# Fitting a nanobody to an abasic site processing protein

The target is an abasic site processing protein from a Chloroflexota bacterium. The site spans several strands and adjoining loops, with a mix of hydrophobic, polar and charged side chains.

Target sequence: MHPATARRGGEKKLRPAYTDSMCGRFTLTVDSLEFIEAVQRLNVQLFGGGGFQPRFNIAPTQLHPIILADGEAFAAQPARWGLVNSWAKDAKRAARQINARSESVAESRAYARPFQRQRCLVPADGWYEWSGPRDQRQPHWIHRADREPFLFAGIYDIWHPEPDRPAMTFTILTKEATEALASIHSRMPVVLPPDRQEAWLDPGNLEKESVLTLLDLPPDDAFIGEAVSTRVNSVKNDDPTLLDQEQQQALGL

The binder is a 123-residue nanobody (VHH), which starts as: ELQLVESGGGLVQAGGSLTVSCAASGFTFSSLAMGWSRQAPGKERELVAAISIVDFTSYADTVKGRFTISRDNAKNTLYLQMNSLKPEDTAMYYCAAYEGVTAHSKLSAYDYWGQGTQVTVSG

All structures and outcomes here are computed predictions, unverified by measurement. Numbering runs sequentially along each chain, without an antibody scheme. Each step makes one swap in the incumbent, the best binder so far.

## CDR3 against the target's strands

Problem: Would p.Thr102Glu strengthen the binder's predicted grip?

Solution: No, the modelled grip weakens greatly. Binder Thr102 rests against target Asp70 and Ala75, hydrogen-bonding to Asp70 through both backbone and side chain. The variant has no reliable placement, plausibly because glutamate brings a negative charge up to an aspartate.

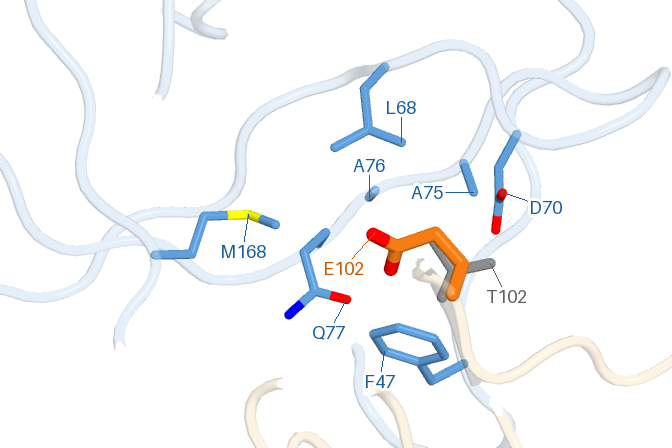
Binder p.Thr102Glu is overlaid on the earlier pose, old side chain gray and new orange, with target residues including Asp70 and Ala75 in blue. The close-ups each come from a single predicted structure, whose polar contacts are dashed; a bond that most other predictions lack is treated as absent in the text.

Problem: Is p.Thr102Tyr tolerated without loss of predicted affinity?

Solution: No, much of the computed affinity is lost, and the binding geometry becomes uncertain. Tyrosine keeps a hydroxyl, but its ring probably cannot fit where threonine meets target Asp70 and Ala75.

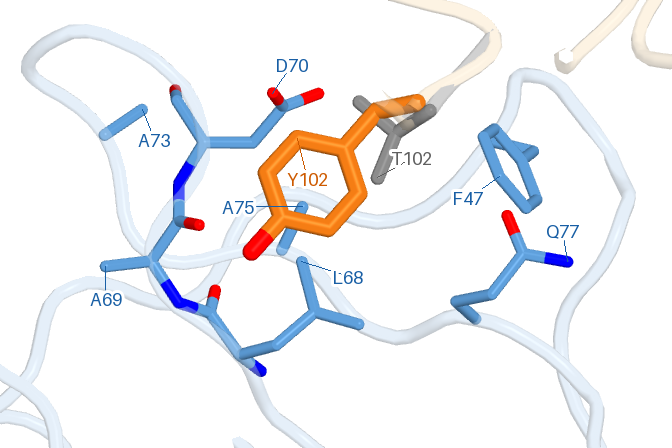
Binder p.Thr102Tyr is overlaid on the earlier pose near target Phe47, Asp70 and Ala75.

## Across the CDR2 and CDR3 surfaces

Problem: What is the expected binding consequence of p.Phe56Met?

Solution: Reduced binding is predicted. In the binder's CDR2, Phe56 lies against target Pro78, whereas the methionine variant finds no dependable pose. Aromatic faces pair well with proline rings, and a flexible chain may be a poor substitute.

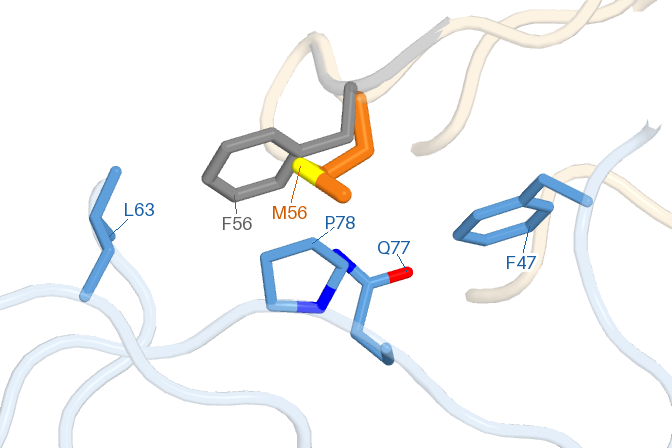
Binder p.Phe56Met is overlaid on the earlier pose beside target Phe47, Leu63 and Pro78.

Problem: How does p.Asp55Ile affect modelled affinity?

Solution: Predicted affinity decreases. Binder Asp55, in CDR2, only grazes target Asp164 and Pro166, so its contacts hardly explain why the variant cannot be placed reliably. A bulky hydrophobic group may suit this partly charged loop poorly.

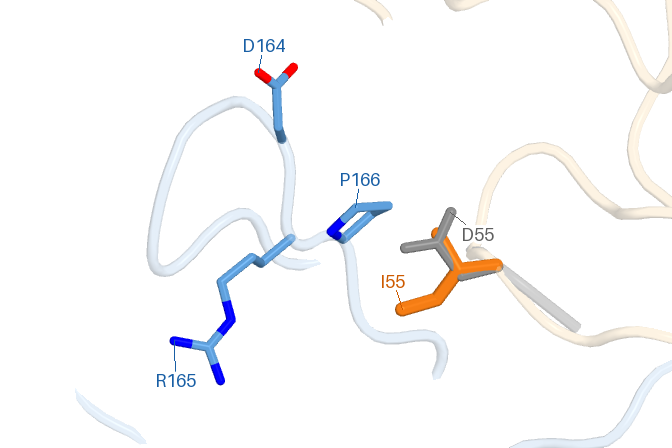
Binder p.Asp55Ile appears with target Asp164, Arg165 and Pro166.

Problem: Would p.Gly100Ile tighten the modelled hold on the target?

Solution: No, the predicted hold is far weaker. Binder Gly100 merely brushes target Asp70, yet isoleucine leaves the complex ill-defined. Glycine may provide the room or backbone shape that lets its CDR3 neighbours reach that aspartate.

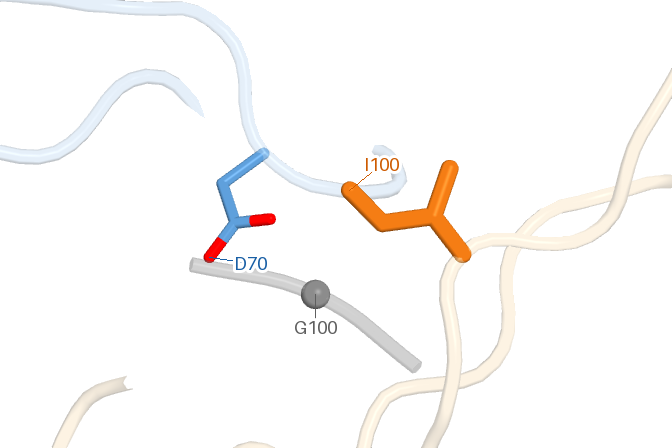
Binder p.Gly100Ile is overlaid on the earlier pose next to target Asp70.

Problem: Can the binder take p.Thr102Val without losing computed affinity?

Solution: No, predicted affinity drops. Valine resembles threonine in shape but lacks the hydroxyl that bonds to target Asp70, and no convincing pose emerges. The loss is smaller than with glutamate or tyrosine, suggesting that size and hydrogen bonding both matter.

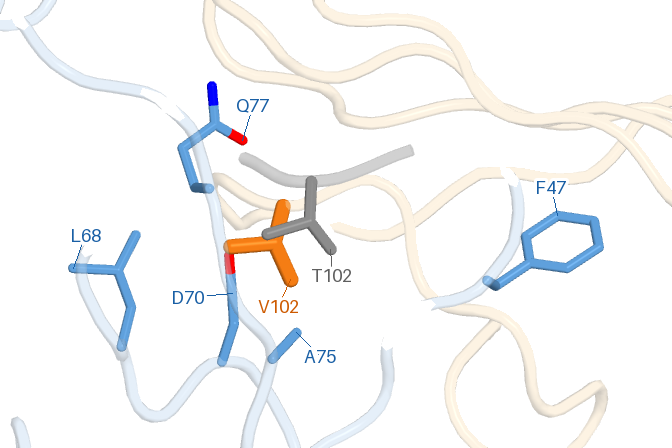
Binder p.Thr102Val is shown among target Phe47, Asp70, Ala75 and Gln77.

Problem: What does p.Ile53Glu mean for predicted binding?

Solution: Modelled binding is reduced. Binder Ile53 in CDR2 makes a hydrophobic contact with target Ile158, while the variant's position is uncertain. Glutamate would probably have to shed water there without gaining a polar partner.

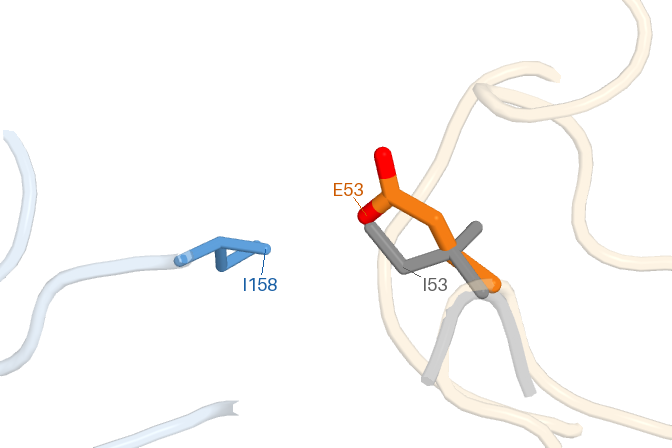
Binder p.Ile53Glu is drawn beside target Ile158.

Problem: What effect does p.Ser52Asp have on expected affinity?

Solution: Computed affinity decreases sharply. Binder Ser52 in CDR2 has only marginal contact with target Gln77, and the aspartate variant lacks a trustworthy pose. A larger, charged group may be hard to accommodate here.

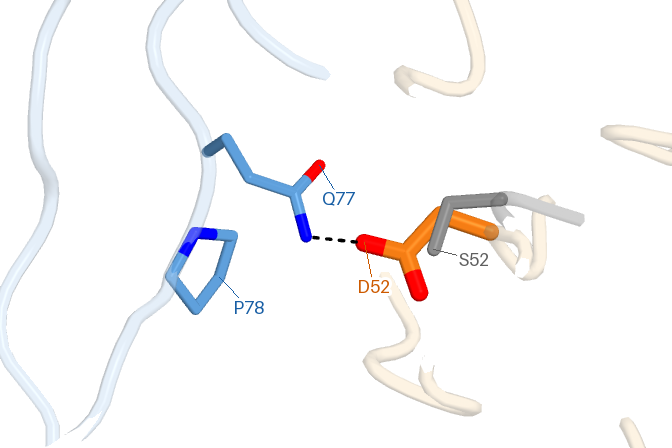
Binder p.Ser52Asp appears with target Gln77 and Pro78.

Problem: Would p.Ser52Gly strengthen the computed grip?

Solution: Yes, predicted binding strengthens, and this variant becomes the incumbent. Glycine gives up serine's faint touch on target Gln77 and makes no lasting contact itself. The gains lie in CDR3: binder Val101 meets target Gln77, binder His104 meets target Phe47, and binder Ala103 forms a backbone-to-backbone hydrogen bond with target Gly48. Removing the side chain may let the loops settle closer.

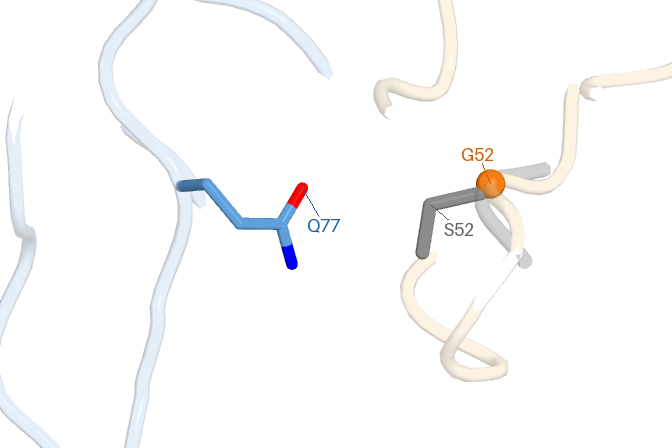
Binder p.Ser52Gly is shown next to target Gln77.

## The flanks at binder positions 104 and 55

Problem: Is p.His104Trp tolerated with no loss of modelled affinity?

Solution: No, predicted affinity falls below that of the Gly52 incumbent. Histidine leans on target Phe47. Tryptophan also reaches target Gln45, Asp70, Ala73 and Ala75, hydrogen-bonding to the aspartate's backbone and side chain. However, binder Val101 loses target Gln77, and binder Ala103 loses its bond to target Gly48. The large ring seems to win contacts at its loop's expense.

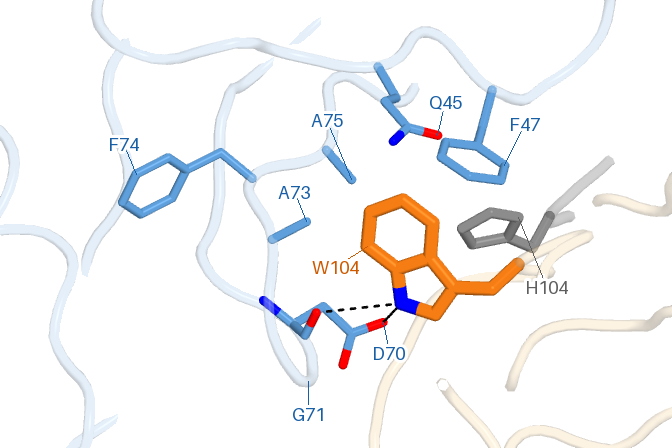
Binder p.His104Trp is drawn among target Gln45, Phe47, Asp70, Ala73 and Ala75.

Problem: What is the modelled binding consequence of p.His104Val?

Solution: Greatly reduced binding is expected. With the ring that meets target Phe47 gone, the binder has no well-defined placement. Valine may be too short, or its branching next to the backbone may distort CDR3.

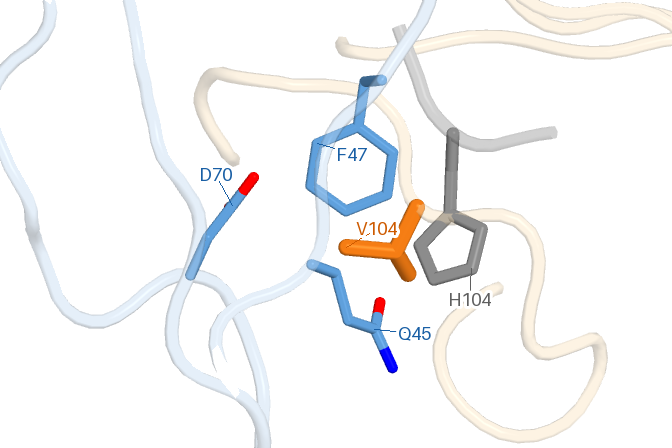
Binder p.His104Val appears with target Gln45, Phe47 and Asp70.

Problem: How does p.Asp55Gly affect computed affinity?

Solution: No discernible effect is predicted, and the incumbent stays. Aspartate skims target Asp164, Arg165 and Pro166, while glycine keeps no steady contact. The bond from binder Ala103 to target Gly48 also disappears. In this design, the aspartate side chain appears dispensable.

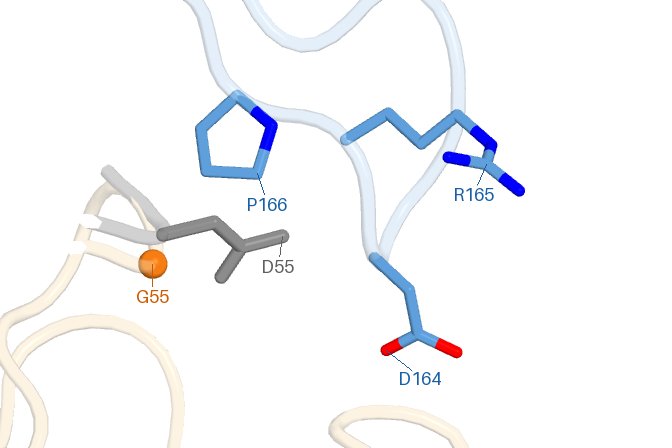
Binder p.Asp55Gly is shown beside target Asp164, Arg165 and Pro166.

## Around target Asp70 and Ala75

Problem: Would p.Tyr98Arg give a firmer predicted grip?

Solution: Yes, modelled binding strengthens, and Arg98 joins Gly52 in the incumbent. The CDR3 tyrosine touches and hydrogen-bonds to target Asp70, whereas arginine forms a salt bridge with it. Charge pairing apparently outweighs the lost contacts of binder Val54 with target Met168 and binder Ala103 with target Gly48.

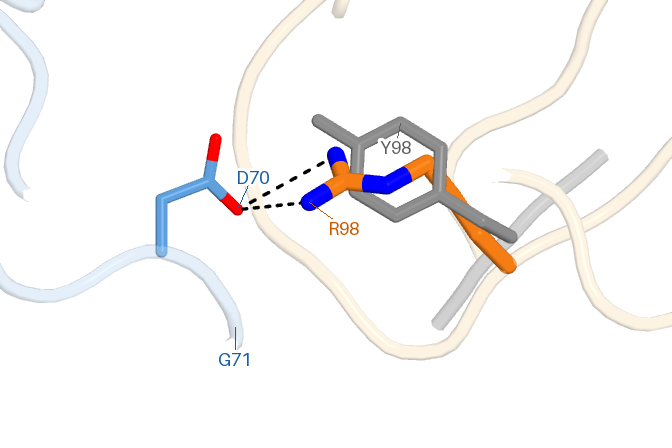
Binder p.Tyr98Arg is drawn with target Asp70 and Gly71.

Problem: Is p.Thr102Glu tolerated in this incumbent without loss of expected affinity?

Solution: No, predicted affinity again falls steeply. Binder Thr102 now sits against target Phe47 and Asp70, still hydrogen-bonded to the latter, and the variant yields no credible pose. Binder Arg98 seemingly cannot offset the extra length and negative charge.

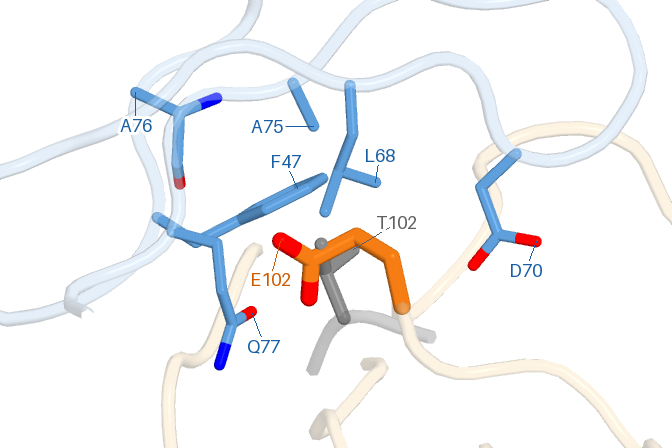
Binder p.Thr102Glu appears among target Phe47, Asp70, Ala75 and Gln77.

Problem: What does p.His104Leu mean for computed binding?

Solution: Enhanced binding is predicted, and Leu104 is carried forward. It trades histidine's contact with target Phe47 for target Gln45 and Ala75. Binder framework residue Leu47 now meets target Gly48, binder Val54 shifts from target Ala167 to Met168, and binder Asp55 bonds backbone to backbone with target Pro166. Binder Val101 and Thr102 lose their packing against target Leu68 and Asp70, respectively. Leucine plausibly offers more reach than valine without tryptophan's bulk, although those swaps were made before Arg98 was present.

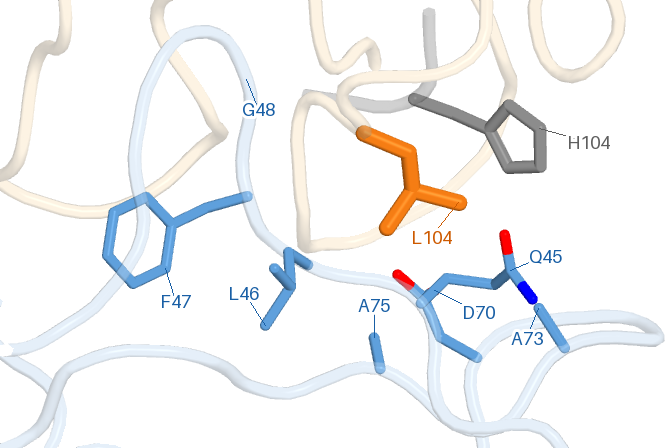
Binder p.His104Leu is shown with target Gln45, Phe47 and Ala75.

## The target's Arg165 loop

Problem: What effect does p.Asp55Phe have on modelled affinity?

Solution: Predicted affinity decreases. Binder Asp55 now lies against target Arg165 in a salt bridge, alongside its backbone bond to target Pro166. Phenylalanine exchanges these for packing against target Asp164 and Pro166. Binder Ser58 and Arg98 also lose hydrogen bonds to the backbones of target Gly48 and Asp70. A bond from binder Asn73 to target Pro163 and renewed packing of binder Thr102 against target Asp70 apparently do not compensate.

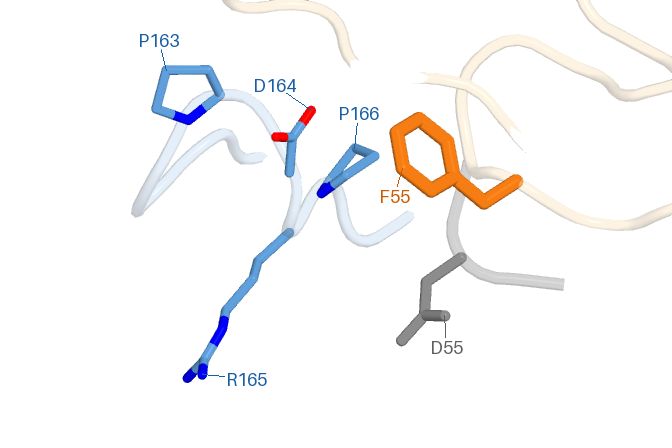
Binder p.Asp55Phe is drawn beside target Pro163, Asp164, Arg165 and Pro166.

## The whole interface

The best design carries p.Ser52Gly, p.Tyr98Arg and p.His104Leu, and is predicted to bind far better than the starting nanobody.

Final sequence: ELQLVESGGGLVQAGGSLTVSCAASGFTFSSLAMGWSRQAPGKERELVAAIGIVDFTSYADTVKGRFTISRDNAKNTLYLQMNSLKPEDTAMYYCAAREGVTALSKLSAYDYWGQGTQVTVSG

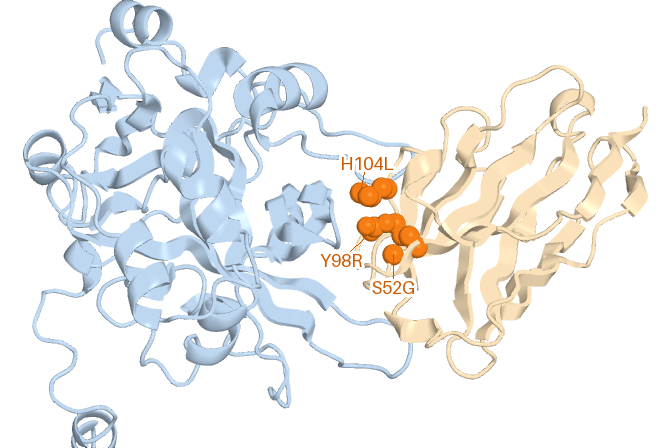
The final complex shows the target in pale blue and the binder in pale orange, with side chains changed from the start as orange spheres.

The predictions favor a CDR3 organised around target Asp70, with a positive arginine at binder position 98, backbone hydrogen bonds from positions 101 and 102, and threonine's compact, hydroxyl-bearing side chain at 102. A medium-sized hydrophobic leucine at 104 covers target Gln45 and Ala75, while binder Ala103 and Ser105 bond to the backbones of target Gly48 and Leu46.

In CDR2, they favor hydrophobic Ile53 over glutamate and an aromatic Phe56 against target Phe47, Leu63 and Pro78. Binder Val54, never swapped, contacts target Ile158, Pro166 and Met168, and binder Asp55 pairs with target Arg165. Glycine is preferred at binder positions 52 and 100, probably for room or flexibility.

The predictions disfavor acidic side chains at binder positions 52, 53 and 102, bulky hydrophobic ones at 55 and 100, and either valine or a large aromatic ring at 102 and 104.